Scientist: The surface this binder covers is a patch of strands, loops and a helix end on a GCN5-related N-acetyltransferase from Ferrimonas balearica.

The target's sequence is MFPHFDTQRLSARPITLQSDSVDTLAQDTLALLTPAVQDTLPGHWPAVTNVSEAQSWLQARTEESMLLAVRRLSDGQLVGFLILSPTVLVQVGTSWHLGYLLGEAHWRQGLASELVQGLMAWCQQHQQVACLRAGVSKDHPSSARVLQKCGFSEIALPEGPEGVQFYEYHFHTPAGAN

The starting minibinder, 76 residues long, is SPEEFTPEELAEMRRMLEEAHEKFDLPYPPSELLDALERFTPEQRARVREAYRDVRELGMNVLALYYAFAEAIREQ

This is the structural model for those sequences.
Amino acid sequence: MFPHFDTQRLSARPITLQSDSVDTLAQDTLALLTPAVQDTLPGHWPAVTNVSEAQSWLQARTEESMLLAVRRLSDGQLVGFLILSPTVLVQVGTSWHLGYLLGEAHWRQGLASELVQGLMAWCQQHQQVACLRAGVSKDHPSSARVLQKCGFSEIALPEGPEGVQFYEYHFHTPAGAN
Amino acid sequence: SPEEFTPEELAEMRRMLEEAHEKFDLPYPPSELLDALERFTPEQRARVREAYRDVRELGMNVLALYYAFAEAIREQ
Repeated sequence: MFPHFDTQRLSARPITLQSDSVDTLAQDTLALLTPAVQDTLPGHWPAVTNVSEAQSWLQARTEESMLLAVRRLSDGQLVGFLILSPTVLVQVGTSWHLGYLLGEAHWRQGLASELVQGLMAWCQQHQQVACLRAGVSKDHPSSARVLQKCGFSEIALPEGPEGVQFYEYHFHTPAGAN
Repeated sequence: SPEEFTPEELAEMRRMLEEAHEKFDLPYPPSELLDALERFTPEQRARVREAYRDVRELGMNVLALYYAFAEAIREQ
């Protein structure tokens, strides 16, 4: 089951390219993907500068991941995305890679931590995943700080991409651990 | 309840589960998932049908179908 949950201020729901107007969702996505927001995203993702490119962005993310729209509960405004995929790293049971973004207007309001905690609560309740893993650019310490506040631990990943620090959260304590 | 799958639906679900297996590192192969389907409860089959429709008609990722099957197996 794809994650779906509410927090104090946010809803996170899987997107569907048919149940939402593709044009409306693409327009909202374009508005969300300011240059400042795109600077925080993987560098190999194509730039998004128009509605057609926003549609392609949505298609690509839906093809490669469980893509969730994050909306403000008070008015339904699109404020971000959760981007989740099974990790190819086999050291633990079922694991998901966690990505997220919030629009520039929504930064520094505690919403990133609230969103991640909401996902963690959902995962804990549903017991579908043993571990969340996230990679954070070393150039963006605020993202690392969010994960650390949510209880993620820094991990060493020697074969990981250069300039990226990895973090993990484990929903079950291994036998004998404290 | 219209919980039965047609041969055409089963063939399409097999292709979707094969796609998920090719794209992602997943513990259950498609044949194991489909073999388990006959042991699913009506509620579990309804969740599989909903996930199948979401992928086919709404463009959701094939992982939606995979996790409907995998969750049903885990519940057994």

Colleague: The structures and binding effects we discuss are all model predictions, so experiments might show something different. Each step edits the best design so far, the incumbent.

Scientist: Take Y67I with R74S, both in the binder's fourth helix. Tyr67 rests against target Met66 and Trp96 and hydrogen-bonds to Trp96, while Arg74 grazes target His126 and Gln127. Which binds more tightly, the variant or the incumbent?

Colleague: The incumbent, by a wide predicted margin. The variant has no reliable placement on the target. Isoleucine lacks tyrosine's reach and hydroxyl, which may matter, but either edit could contribute.

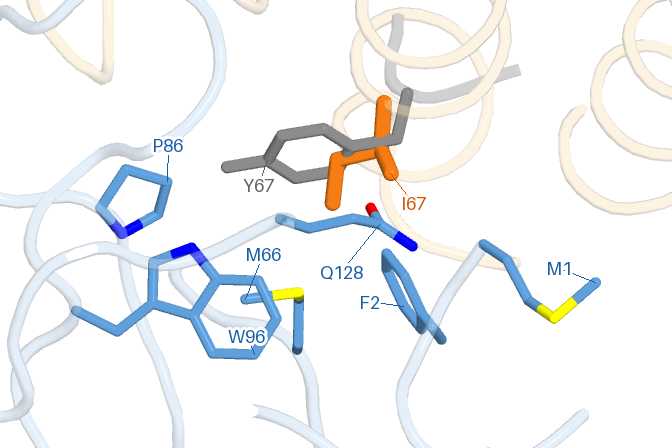
Y67I near target Met66 and Trp96, with the old side chain gray, the new one orange and target residues blue. Here and below, any dashes link polar atoms that lie close in one sampled model; the text follows the consensus of the predictions, so the two can differ.

Scientist: In the same helix, binder Ala64 sits against target Phe2. Does A64T gain or lose affinity?

Colleague: It loses a great deal of predicted affinity, and no convincing complex forms. The space beside that ring probably suits a methyl group better than a branched, polar side chain.

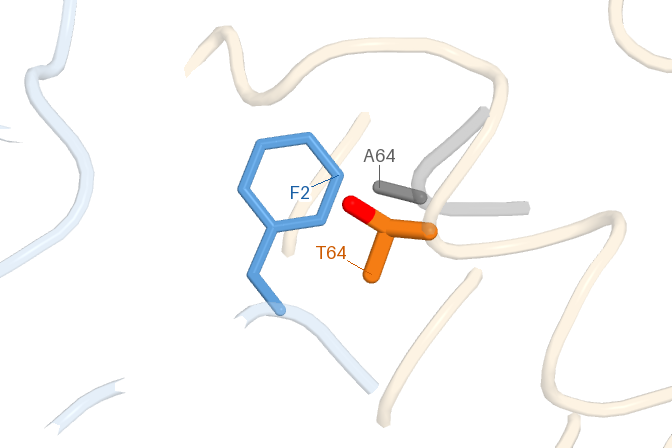
A64T beside target Phe2.

Scientist: Binder Asn61, in a loop, touches target Phe2 and Ser65 and hydrogen-bonds to the target backbone at Thr62, Glu63 and Ser65. Does N61V hold on as well as before?

Colleague: No, it is predicted to hold on far less well, with no settled position. Valine's side chain cannot make those hydrogen bonds, which is the likely cost.

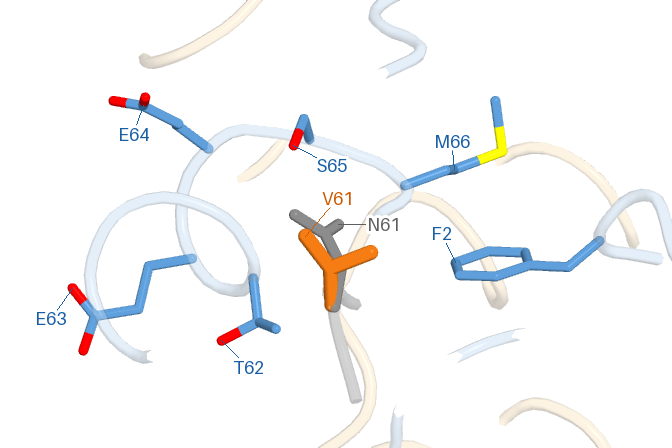
N61V with target Phe2, Thr62, Glu63 and Ser65.

Scientist: Y67S with R74A replaces the binder's tyrosine on target Met66 and Trp96, and its arginine near target His126 and Gln127. Would you keep it or drop it?

Colleague: Drop it; predicted binding suffers badly, and the docking is uncertain. Serine has a hydroxyl but is presumably too short to put it where tyrosine does. The arginine's share remains unknown.

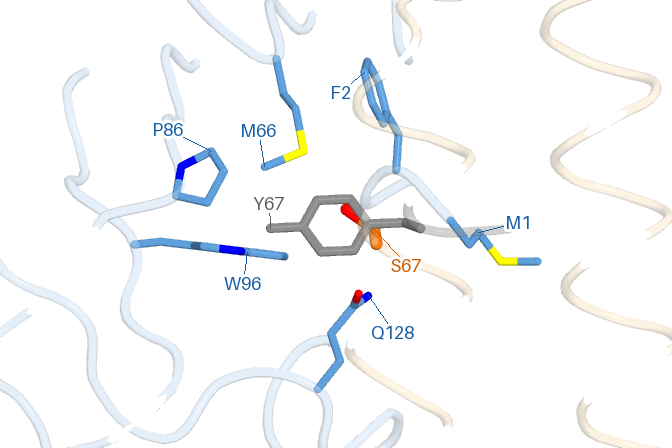
Y67S near target Met66, Pro86 and Trp96.

Scientist: Binder Lys23, in the first helix, brushes target Glu63, and binder Asn61 bonds to the nearby target backbone. Does K23N with N61L affect binding?

Colleague: It seems to: modelled binding weakens sharply, leaving no dependable arrangement. Leucine is about asparagine's size but has no amide, so I suspect the missing hydrogen bonds, without ruling out K23N.

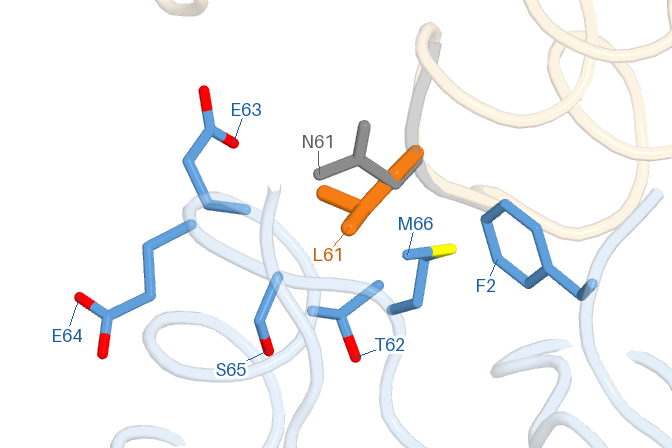
N61L laid onto the earlier design's pose, near target Thr62, Glu63 and Ser65.

Scientist: A64M lengthens the binder's side chain against target Phe2. Compare it with the incumbent: which binds more tightly?

Colleague: The incumbent is predicted to. The loss is less severe than with threonine, though this variant also lacks a clear placement. Both may crowd the ring, with flexible methionine adapting more easily.

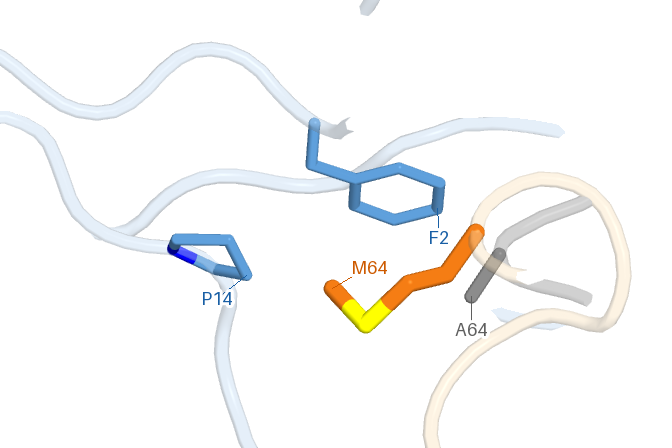
A64M beside target Phe2 and Pro14.

Scientist: Binder Leu58, in the third helix, lies against target Thr16 and Gln18 and shares a backbone hydrogen bond with target Leu17. Binder Glu71, in the fourth, just reaches target Met1. Does L58Q with E71D gain or lose affinity?

Colleague: It gains predicted affinity and becomes the incumbent. Gln58 keeps the backbone bond and target Thr16, but leaves Gln18. Asp71 hydrogen-bonds to the backbone of target Met1 and meets target Gln128. The shorter acid may position its carboxylate better, though the credit belongs to the pair.

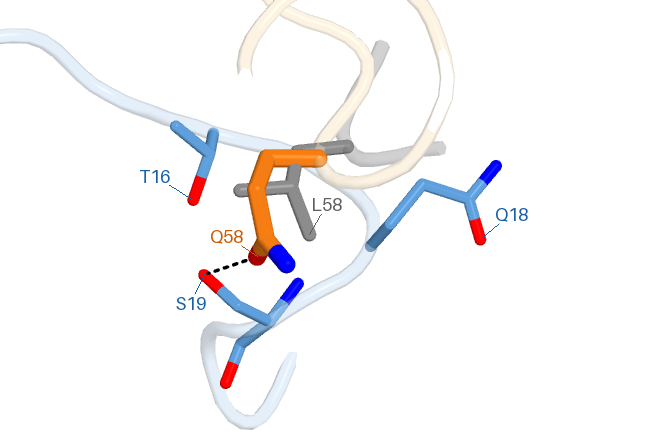
L58Q with target Thr16, Gln18 and Ser19.

Scientist: Binder Leu26, in a loop, leans on target Pro86, and binder Gln58 contacts target Thr16 and Leu17. Does L26F with Q58K hold on as well?

Colleague: No, its computed hold is much weaker, and its position is unresolved. Phenylalanine may be too bulky, or lysine's charge unwelcome; I can't separate them.

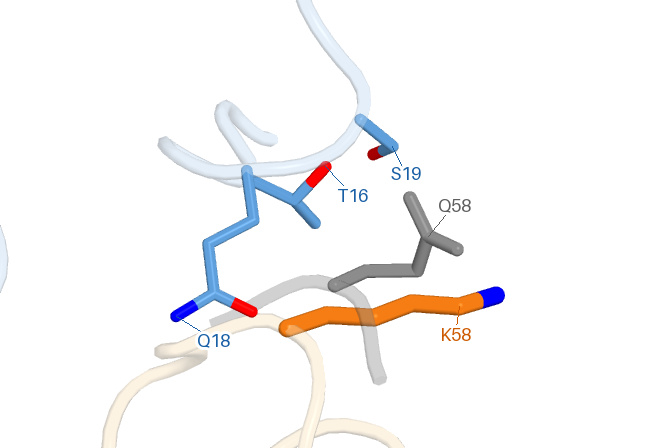
Q58K near target Thr16, Gln18 and Ser19.

Scientist: D71A removes the binder's carboxylate that bonds to target Met1, beside target Gln128. Keep it or drop it?

Colleague: Drop it; predicted binding suffers. Ala71 still touches target Gln128 but loses the hydrogen bond. Since this edit comes alone, it suggests that the bond is useful.

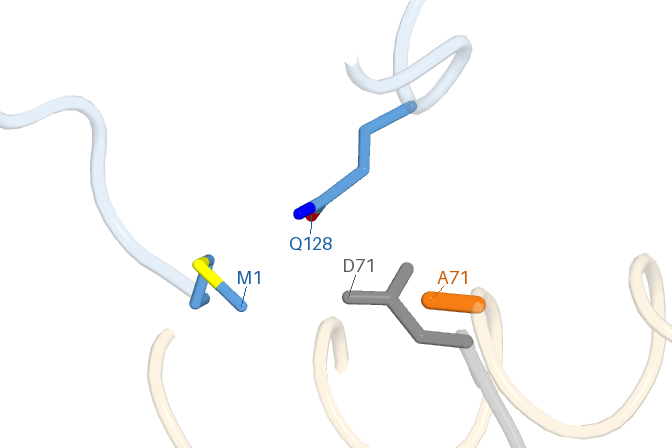
D71A with target Met1 and Gln128.

Scientist: Q58Y with D71L changes the binder's glutamine at target Thr16 and Leu17, and its aspartate at target Met1 and Gln128. Does that affect binding?

Colleague: It seems to: binding is predicted to weaken. Tyr58 retains the glutamine's contacts and adds target Gln18, but Leu71 only skims target Met1. Losing the aspartate's interactions plausibly outweighs anything the ring adds.

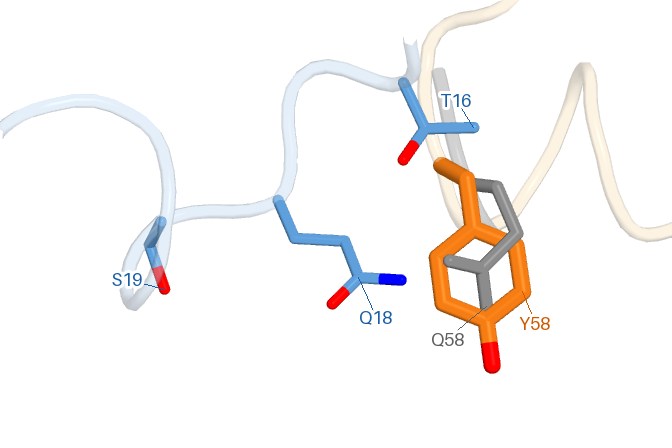
Q58Y beside target Thr16, Gln18 and Ser19.

Scientist: Consider Q58E with A64P, where binder Gln58 meets target Thr16 and Leu17, and binder Ala64 meets target Phe2. Which binds more tightly, variant or incumbent?

Colleague: The incumbent, by far, in the prediction. The variant finds no trustworthy fit. Proline lacks a backbone amide hydrogen and could distort the helix, although the new charge at binder position 58 may also hurt.

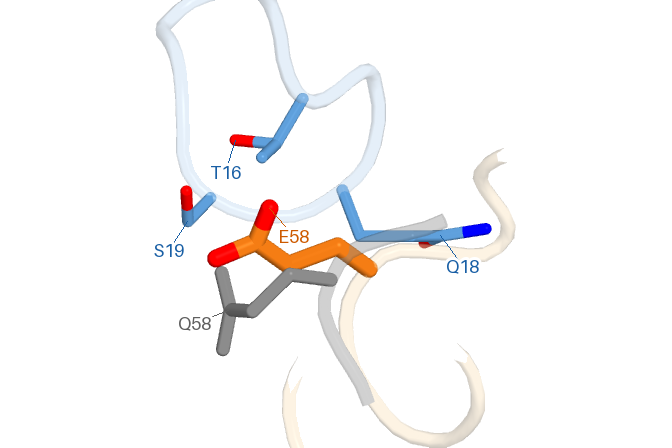
Q58E laid onto the earlier design's pose, near target Thr16, Gln18 and Ser19.

Scientist: Binder Asp25, in a loop, rests on target Val88. Tell me whether D25P gains or loses affinity.

Colleague: It gains computed affinity, so the edit joins the incumbent. Pro25 lies along target Pro86, Thr87 and Leu89, and binder Pro27 now reaches that leucine too. A nonpolar ring probably suits this largely hydrophobic strand better than a charge does, and it may stiffen the loop in a useful shape.

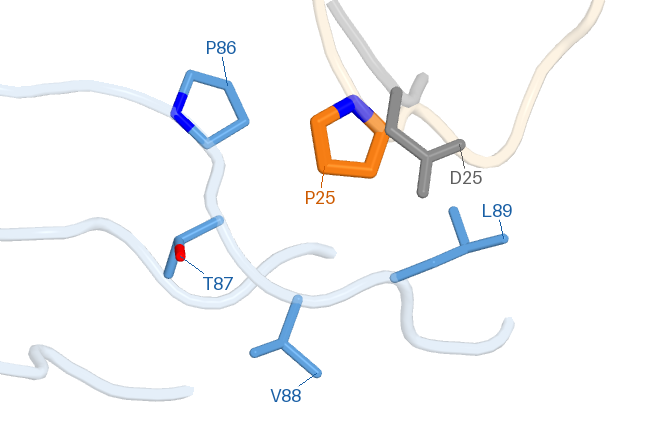
D25P along target Pro86, Thr87, Val88 and Leu89.

Scientist: Binder Met60, in a loop, touches target Phe2, Pro14 and Thr16, while binder Gln58 has target Thr16 and the backbone bond to Leu17. Does Q58N with M60Q hold on as well as before?

Colleague: Yes, and it is predicted to hold on even better, so both edits carry forward. Asn58 now sits against target Gln18, without the backbone bond, and Gln60 retains only target Phe2. These sparser contacts don't explain the improvement.

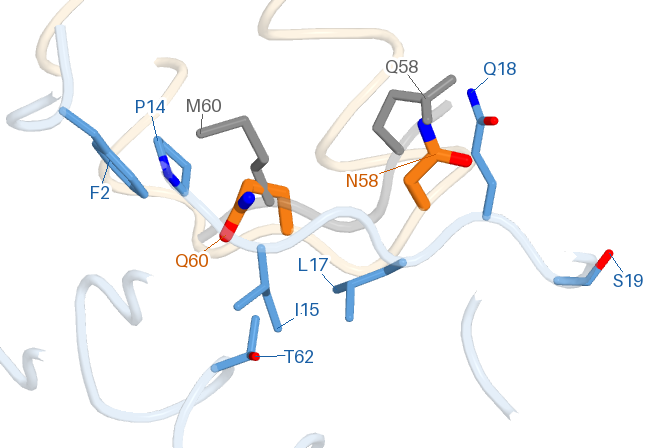
M60Q and Q58N with target Phe2, Pro14, Leu17 and Gln18.

Scientist: Binder Leu26 touches target Pro86, and binder Leu63, in the fourth helix, nestles among target Phe2, Met66 and Pro86. Would you keep L26P with L63V?

Colleague: Drop it; expected binding falls steeply, and no bound arrangement is credible. Both replacements are shorter and may leave gaps over this hydrophobic patch. Proline might also bend the loop unfavorably.

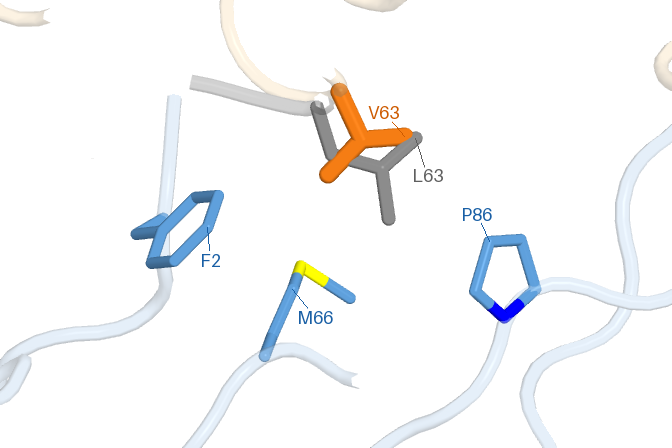
L63V among target Phe2, Met66 and Pro86.

Scientist: In the incumbent, binder Pro25 spans target Pro86 through Leu89, with binder Leu26 also on Pro86. Does P25T with L26Y affect binding?

Colleague: It seems to: predicted binding weakens greatly. Thr25 only grazes target Val88, Tyr26 makes no consistent contact, and binder Leu63 loses target Met66. The loop appears to loosen and disturb neighboring packing, though either edit could be responsible.

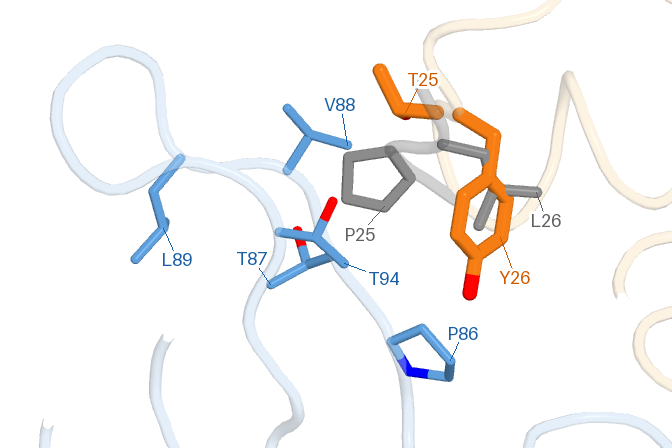
P25T and L26Y near target Pro86, Val88, Leu89 and Thr94.

Scientist: Binder Asn61 still lies against target Ser65 and bonds to the target backbone at Thr62, Glu63 and Ser65. Which binds more tightly, N61R or the incumbent?

Colleague: The incumbent is predicted to bind far more tightly, and the variant can't be placed with confidence. Arginine can donate hydrogen bonds, so polarity alone seems insufficient. Together with the valine and leucine variants, this suggests the site needs a short, precisely placed amide.

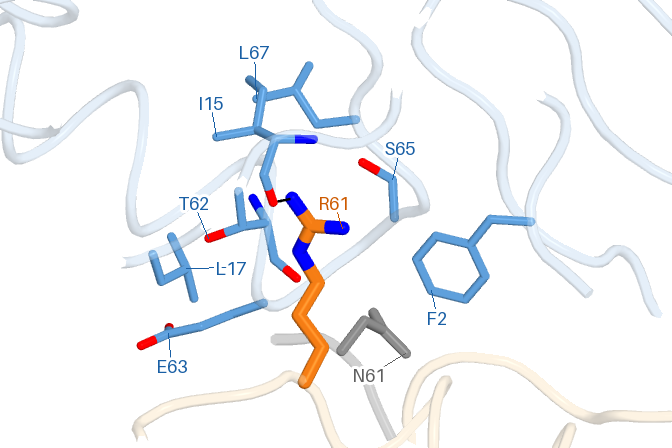
N61R with target Phe2, Thr62, Glu63 and Ser65.

Scientist: N61S with Y67N changes that same backbone-bonding asparagine and binder Tyr67, which now contacts target Met1, Phe2, Met66, Trp96 and Gln128 and still hydrogen-bonds to Trp96. Does it gain or lose affinity?

Colleague: It loses heavily in the prediction, with no well-defined complex. Both new side chains are polar, but each may be too short to reach its predecessor's partners.

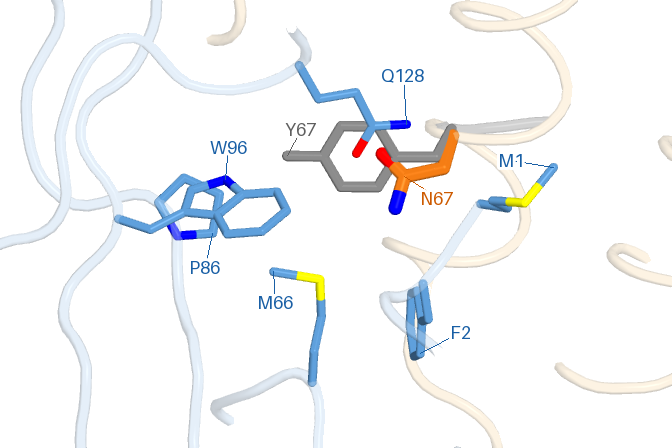
Y67N laid onto the earlier design's pose, near target Phe2, Met66 and Trp96.

Scientist: Y67R alone replaces the binder's ring amid target Met1, Phe2, Met66, Trp96 and Gln128. Does it hold on as well as before?

Colleague: No, its modelled hold is far weaker, and where it sits is unclear. Arginine has length and hydrogen-bonding groups, but a flexible, charged chain is probably a poor substitute for an aromatic ring among mostly nonpolar neighbors.

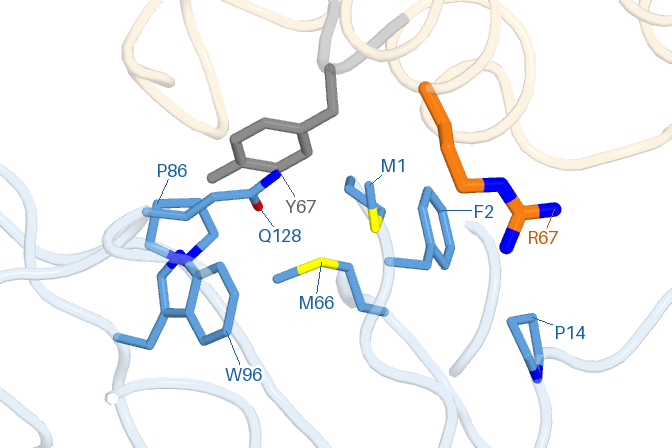
Y67R among target Met1, Phe2, Met66, Trp96 and Gln128.

Scientist: Which design comes out best overall?

Colleague: The one carrying D25P, L58N, M60Q and E71D relative to the start. It is predicted to bind far better than the starting design, with a confidently modelled interface.

Its sequence is SPEEFTPEELAEMRRMLEEAHEKFPLPYPPSELLDALERFTPEQRARVREAYRDVRENGQNVLALYYAFADAIREQ

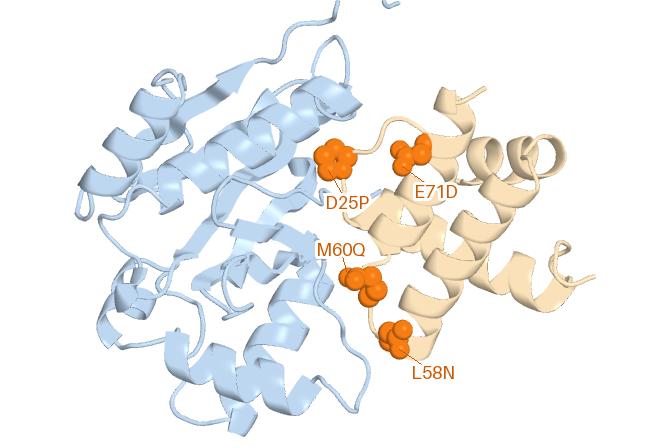
The whole final complex, with the target pale blue, the binder pale orange and side chains that differ from the start as orange spheres.

Scientist: So what does this target want from a binder?

Colleague: The predictions favor a close hydrophobic fit supported by well-placed hydrogen bonds. On the binder, that means asparagine at 61 for the target backbone at Thr62, Glu63 and Ser65, a small alanine at 64 against target Phe2, and tyrosine at 67 against target Met66 and Trp96. They also favor proline at 25 along the target strand from Pro86 to Leu89, and aspartate at 71, which in the best design hydrogen-bonds to both target Met1 and Gln128.

Binder Phe24, Leu26 and Leu63 cover target Pro86 and look worth preserving, although Phe24 is never varied and the leucines change only in paired edits. Binder positions 58 and 60 accept polar amides, with asparagine and glutamine favored as a pair.

The predictions argue against enlarging binder Ala64, making binder position 71 nonpolar, or replacing binder Asn61 or Tyr67, even with other side chains that can hydrogen-bond.